Engineer: What surface of the target does this nanobody cover?

Analyst: A largely helical face of an acyl carrier protein from Algoriphagus, where hydrophobic side chains lie among polar and charged ones. Every structure and outcome here is a model's prediction, with nothing measured at the bench.

Engineer: The target sequence is MDDTVQTTKEKILETIIGILKKQKRFKDFEITGKTHLDRDLKMNAVEIAKFARGMEVSFGIQITSNTMVFLRDMESLVFYIDTQIFKKITQV

The starting nanobody is DVQLVESGGGLVQPGGSLRLSCAASGDTSGILVMGWYRQAPGKQRELVATISWSGNTKYADSVKGRFTISRDNAKNTVYLQMNSLRPEDTAVYYCNAISLVSLPLLLDYWGQGTLVTVSS

In silico complex, binder last:
Amino acid sequence: MDDTVQTTKEKILETIIGILKKQKRFKDFEITGKTHLDRDLKMNAVEIAKFARGMEVSFGIQITSNTMVFLRDMESLVFYIDTQIFKKITQV
Amino acid sequence: DVQLVESGGGLVQPGGSLRLSCAASGDTSGILVMGWYRQAPGKQRELVATISWSGNTKYADSVKGRFTISRDNAKNTVYLQMNSLRPEDTAVYYCNAISLVSLPLLLDYWGQGTLVTVSS
Repeated sequence: MDDTVQTTKEKILETIIGILKKQKRFKDFEITGKTHLDRDLKMNAVEIAKFARGMEVSFGIQITSNTMVFLRDMESLVFYIDTQIFKKITQV
Repeated sequence: DVQLVESGGGLVQPGGSLRLSCAASGDTSGILVMGWYRQAPGKQRELVATISWSGNTKYADSVKGRFTISRDNAKNTVYLQMNSLRPEDTAVYYCNAISLVSLPLLLDYWGQGTLVTVSS
């Protein structure tokens, strides 16, 4: 089987990287699913809030400040975004 | 563009089992949720079960404990294992996929349906 099609995980990841890179400081960073918000990007509270707001607007979901404390890398955010979209679509 | 093809429907006696399959093809990279809906004659289409690509599930109360949804992300295929079938499960079962096309745009895709008849 030839799996040349981009996965759903990769599509969500690409999207949130784009949102993050709207902040000038991160524009030229190499960001992957394994990139940590604190360890690798050294994001401060303002930068985290802007990123969370960008994701809320782009995906039509709510993201609490407590959520951003617990989700420390891009891949964790991808799974969280998936869960929130699923809840929105299915109204759980 | 996504195409959905259902299979596995048929005639079964009460208490029996069937396994439905739905294969997605085309531009499947953005498929977030796949699931099954059903419509009996004269009734509205209703949710049976849904599953996200990461494994979150939701079931209609009427099928909990009897039906199981699963998903093979590598094949973009969703399965519905239907056990302990009852006459009231008789319906056309439709596969549904919800795809992220461009934010915030989500598009629904539907299959043509597969008939399940539960009859003594």

Numbering runs sequentially along each chain, with no antibody scheme. Each design is compared with the template, the best so far. What happens with L100Q in CDR3, where the leucine has a backbone hydrogen bond with the target's K11?

Analyst: It ranks far lower, and the model cannot place the nanobody reliably. Glutamine could offer the same backbone bond, so the cost may lie in putting a polar side chain near the target's hydrophobic F59.

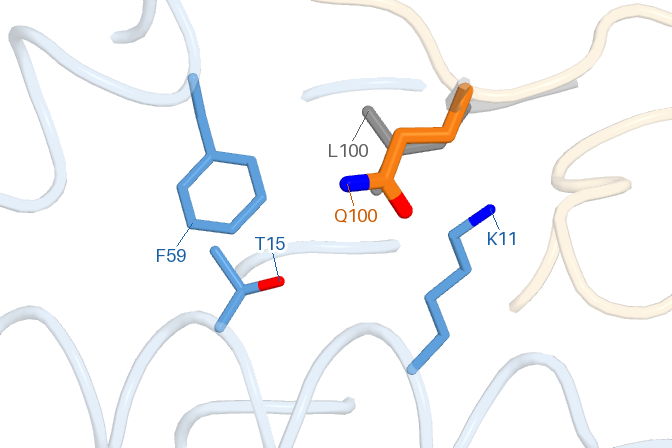
L100Q overlaid on the template's pose near target K11, T15 and F59, with the old side chain gray, the new one orange and target residues blue. Throughout, dashed lines are the polar contacts of just the one model drawn; only those that persist from model to model count as bonds in the text.

Engineer: In CDR2, S52 hydrogen-bonds to the target's D82 and lies against F86. What does S52N do?

Analyst: Predicted affinity falls sharply, and no dependable binding mode emerges. Asparagine can also donate a hydrogen bond, but it probably fits poorly where a small hydroxyl reaches the carboxylate.

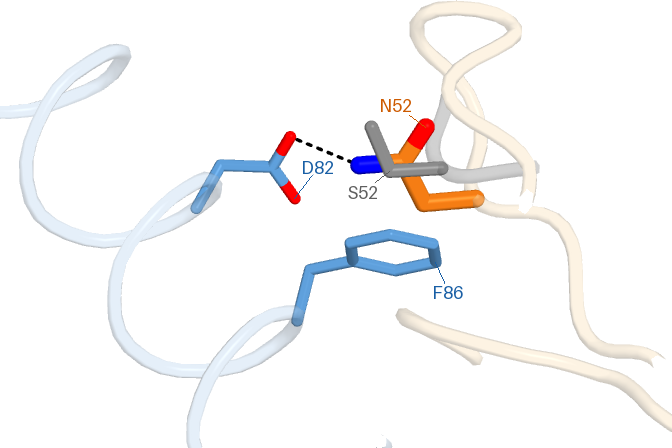
S52N beside target D82 and F86.

Engineer: L106 in CDR3 rests on the target's I89. How about L106Y?

Analyst: This design ranks higher and becomes the template. The tyrosine lies against the target's F59 and hydrogen-bonds to its backbone. It likely helps by combining a ring for hydrophobic contact with a polar tip that leucine lacks.

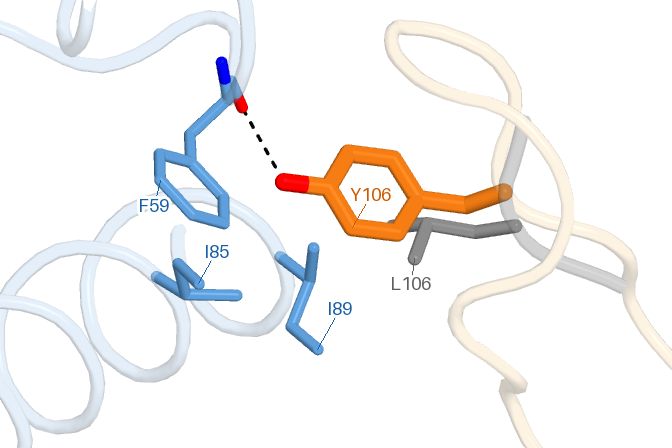
L106Y with target F59, I85 and I89.

Engineer: And L32V in CDR1, where the leucine now touches the target's I12?

Analyst: Computed binding goes up, so V32 is carried forward. The valine meets the target's I85 instead. In CDR3, L100 gains target I12 and loses its bond with K11, Y106 reaches target K88, and L103 leaves target S58. The shorter side chain may let the loops settle differently.

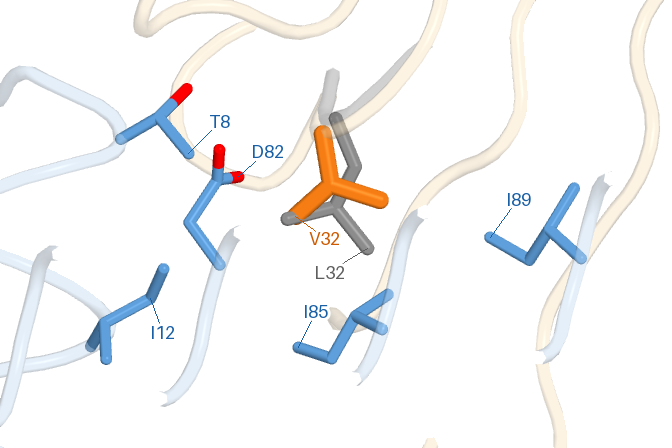
L32V among target T8, I12, D82, I85 and I89.

Engineer: Take N56L with P104G. N56 in CDR2 hydrogen-bonds to target D82 and T83 and contacts F86, while P104 in CDR3 only grazes target V57 and S58.

Analyst: The pair is more likely to bind, by the model, and both join the template. L56 lies across the same target residues without the hydrogen bonds. G104 forms a backbone-to-backbone bond with the target's S58, plausibly because it has the amide hydrogen that proline lacks. Other contacts shift, with the nanobody's L100 moving from target I12 to F59. Neither substitution can be credited alone.

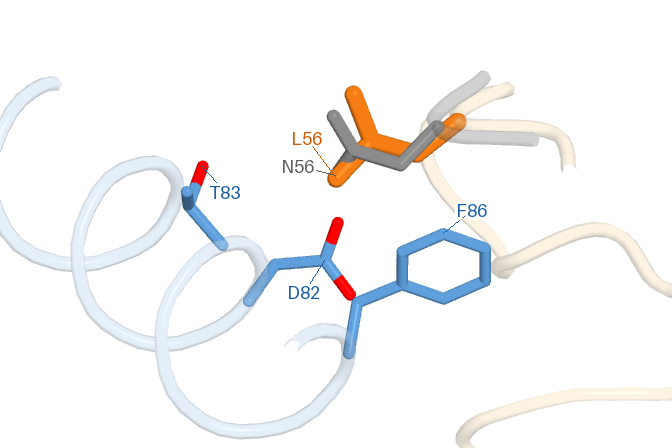
N56L against target D82, T83 and F86.

Engineer: What about S52T with I98L? The serine engages target D82 and F86, and I98 in CDR3 contacts target I89.

Analyst: Computed binding drops steeply, leaving the complex with no trustworthy arrangement. Threonine keeps the hydroxyl, but its methyl may crowd the site. Leucine's different branching could also be responsible.

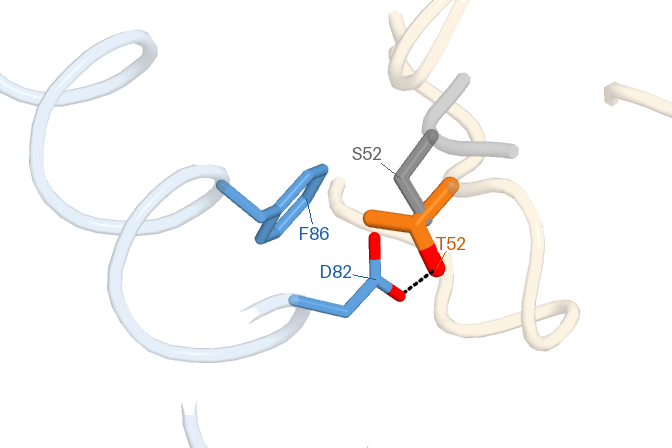
S52T next to target D82 and F86.

Engineer: T57 in CDR2 just brushes the target's F86. Does T57I matter?

Analyst: The ranking is about level, so the template stays. Isoleucine makes equally little contact, and the nanobody's Y106 loses touch with target I89. Position 57 seems too peripheral for added hydrophobicity to pay.

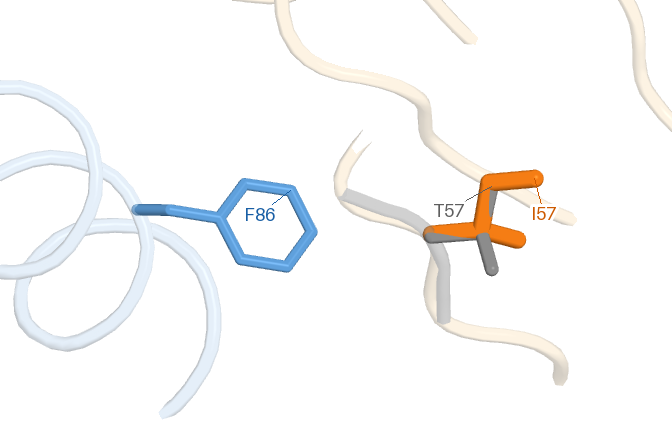
T57I near target F86.

Engineer: S54, also in CDR2, sits against target F79 and hydrogen-bonds to D82. How does S54L fare?

Analyst: It is much less likely to bind, by the model. Leucine touches both residues but cannot supply the hydroxyl's bond, and the nanobody's L56 loses contact with D82. Covering a carboxylate while removing its polar partner is probably costly.

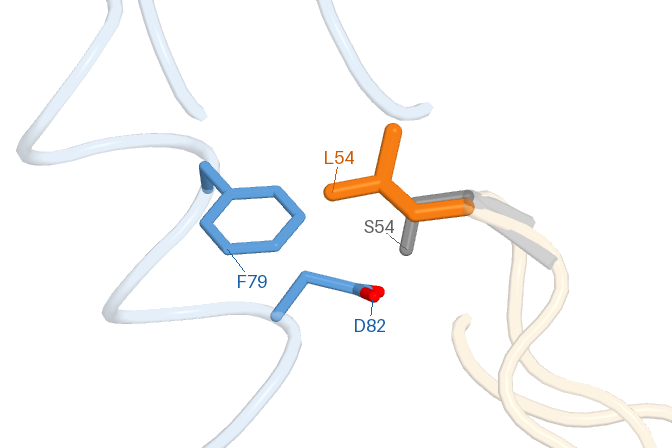
S54L with target F79 and D82.

Engineer: Consider S29D, G30S, W53F and I98V together. In CDR1, S29 contacts target Q6 and K11 and has a backbone bond with T8, while G30 skims T8 and K11. W53 in CDR2 covers target T8, K9, I12, V78, F79 and D82, hydrogen-bonding to D82. I98 meets target I89.

Analyst: Predicted affinity rises, and all four enter the template. D29 keeps serine's contacts and adds a salt bridge to the target's K11, while S30 stays marginal. F53 covers much the same patch, giving up F79 and the hydrogen bond, and V98 still meets I89. The nanobody's T28 and S54 gain backbone bonds with target T8 and D82, respectively. The charge pair is a plausible contributor, but its share is not isolated.

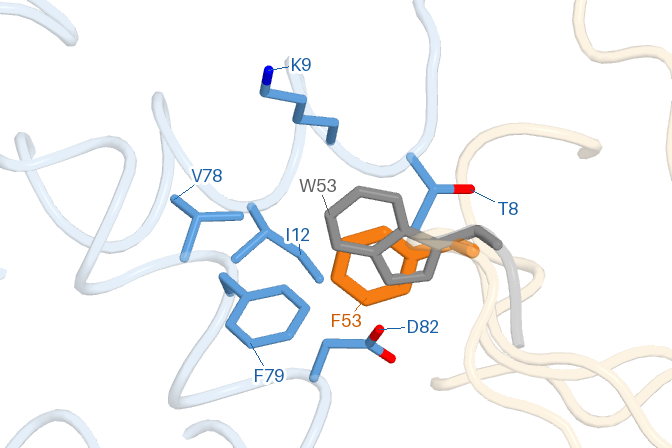
W53F amid target T8, K9, I12, V78, F79 and D82.

Engineer: What of I31Q, T57D, L100F and G104R? I31 in CDR1 has a backbone bond with target T8, T57 grazes target F86, L100 contacts target F59, and G104 bonds to the backbone of target S58.

Analyst: That design ranks much lower and is set aside. R104 keeps the S58 bond, adds another to the backbone of target V57 and touches G60. F100 contacts S58 and F59, and D57 remains peripheral. But Q31 loses its bond with T8, as does the nanobody's T28, and S54 loses its backbone bond with target D82. Those losses may outweigh the CDR3 gains, though no single substitution can be blamed.

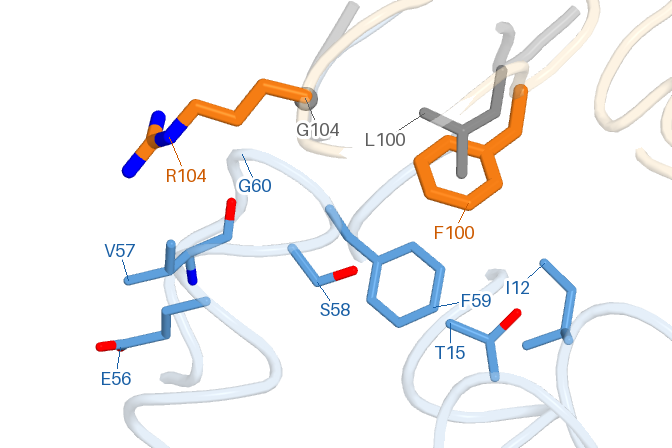
G104R and L100F with target residues including V57, S58, F59 and G60.

Engineer: G55 in CDR2 makes only glancing contact with the target's D82. And G55A?

Analyst: Predicted affinity is essentially unchanged, and the template keeps glycine. Alanine has no persistent target contact, so its methyl seems to be accommodated without contributing.

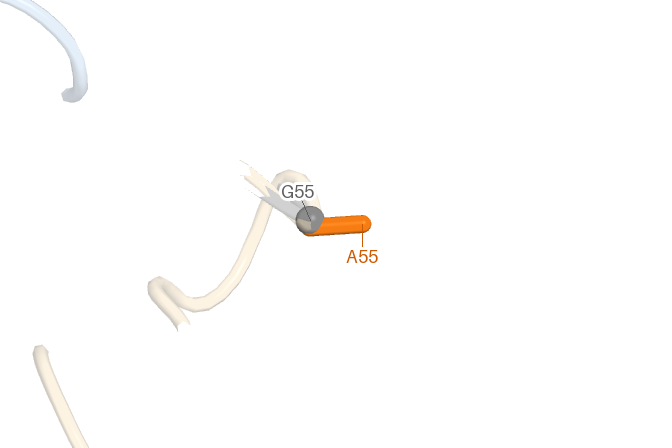
G55A, with no target residue close enough to be drawn.

Engineer: How does S54N do with Y106K? S54 touches target F79 and bonds to D82 through side chain and backbone. Y106 spans target F59, I85, K88 and I89 and bonds to the F59 backbone.

Analyst: Computed binding goes far down, and the model finds no convincing placement. Asparagine may not reproduce serine's geometry, while lysine removes the ring and brings positive charge near the target's K88. Either could account for it.

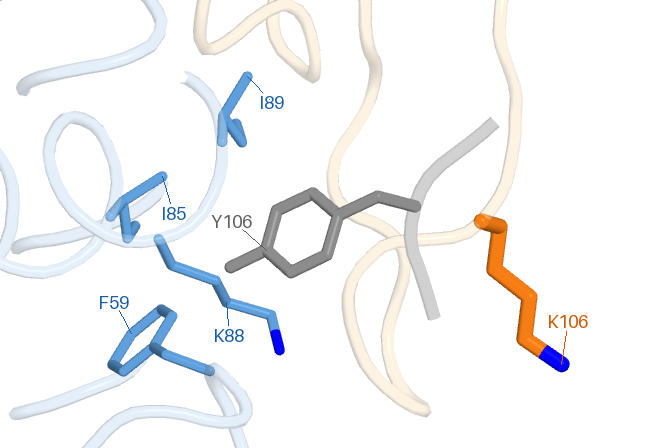
Y106K overlaid on the template's pose, with target F59, I85, K88 and I89.

Engineer: Suppose we combine T50V and L103V. T50 in CDR2 lies against target F86, and L103 in CDR3 against target S58.

Analyst: It ranks about the same, and neither is adopted. V50 retains F86, as might be expected from its threonine-like shape, and V103 shifts to the target's V57. These swaps appear to exchange comparable contacts.

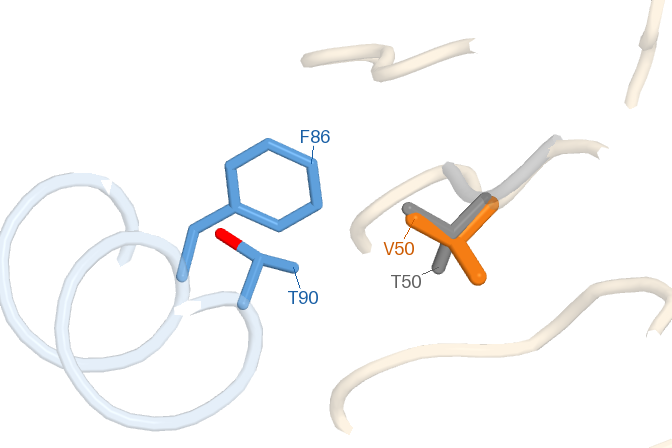
T50V beside target F86 and T90.

Engineer: And S52G, at the serine that bonds to target D82 and touches F86?

Analyst: Predicted affinity falls, though less than with asparagine, and serine stays. Glycine scarcely reaches either residue. The nanobody's F53 also loses target V78, and L56 loses target F79. With the earlier variants, this suggests a site that needs a hydroxyl and has little room for more.

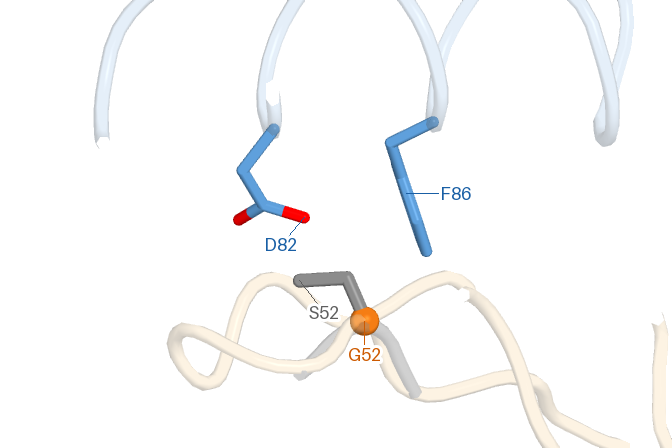
S52G near target D82 and F86.

Engineer: G104 shares a backbone bond with the target's S58. What does G104F give?

Analyst: A design far less likely to bind, by the model. The bond survives, and the only contact lost is between the nanobody's T50 and target F86. The contacts do not explain so large a drop.

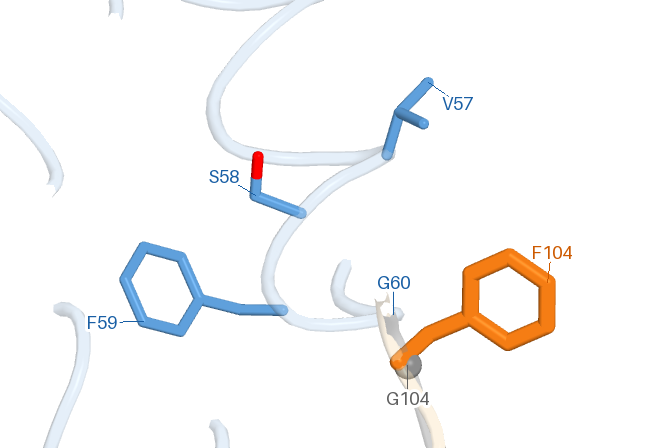
G104F alongside target V57, S58, F59 and G60.

Engineer: Take D29E, S54E, L56R and Y106S. D29 pairs with target K11, and S54 bonds to target D82. L56 covers target F79, D82, T83 and F86, and Y106 stretches from target F59 to I89.

Analyst: The ranking falls a long way, with no reliable docked structure. E54 would put a negative charge beside the target's D82, R56 and S106 would sacrifice hydrophobic contact, and E29 would lengthen the salt-bridging side chain. Their effects cannot be separated.

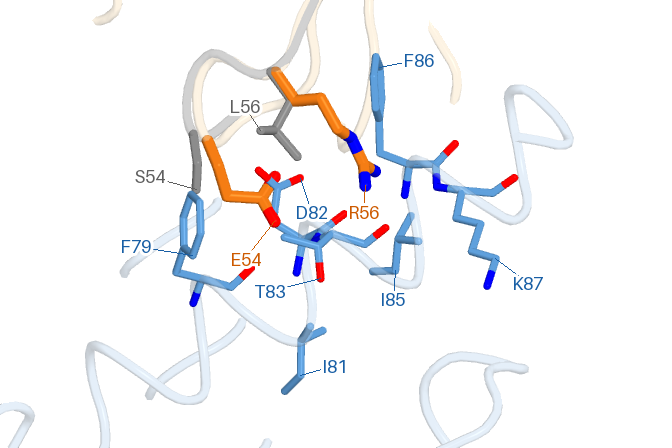
L56R and S54E overlaid on the template's pose, with target residues including F79, D82, T83 and F86.

Engineer: What about T50V with G104R, where T50 contacts target F86 and G104 bonds to target S58?

Analyst: Computed binding holds roughly steady, so the template stands. V50 keeps F86, and R104 keeps the backbone bond. Position 104 can apparently take a long, flexible side chain, so bulk alone seems not to explain the phenylalanine result. Arginine is also unlikely to be the sole cause of the earlier drop with I31Q, T57D and L100F.

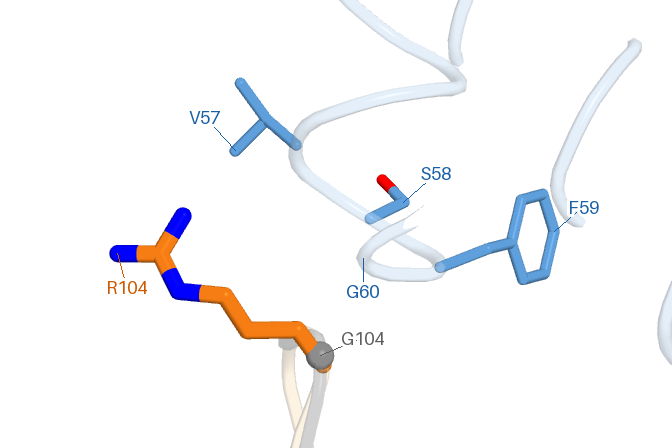
G104R by target V57, S58, F59 and G60.

Engineer: Which design is best overall?

Analyst: The one carrying S29D, G30S, L32V, W53F, N56L, I98V, P104G and L106Y. It ranks far higher than the start, and its predicted interface is confident.

Its sequence is DVQLVESGGGLVQPGGSLRLSCAASGDTDSIVVMGWYRQAPGKQRELVATISFSGLTKYADSVKGRFTISRDNAKNTVYLQMNSLRPEDTAVYYCNAVSLVSLGLYLDYWGQGTLVTVSS

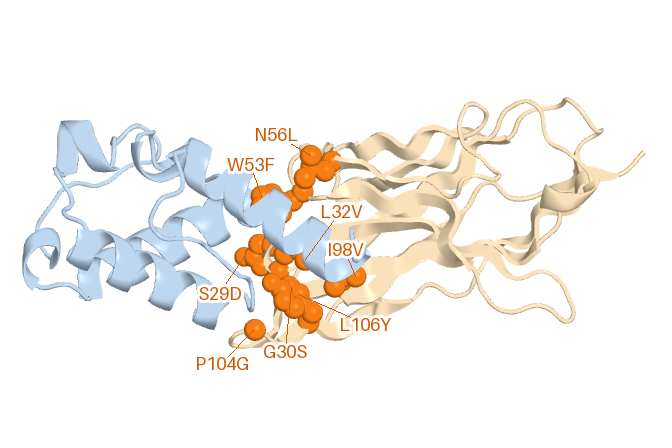
The whole final complex, target pale blue and nanobody pale orange, with side chains that differ from the start as orange spheres.

Engineer: So what does this target want from a binder?

Analyst: The predictions favor small hydroxyl partners for the target's D82, supplied by S52 and S54, with hydrophobic cover around them. The nanobody's F53 takes the patch by target I12 and V78, and L56 lies over F79 and F86. They also favor valine at binder position 32 against target I85, and tyrosine at 106 linking target F59 to K88 and I89.

At the edges, the best design has backbone bonds from CDR1 to target T8, an aspartate at 29 facing target K11, and a non-proline residue at 104 bonding to target S58, though these features are only seen to help in combination. Binder positions 50, 55, 57 and 103 tolerate the modest changes tried, without predicted gain. The model argues against enlarging or removing the serine at 52, and against leucine at 54, glutamine at 100 and phenylalanine at 104.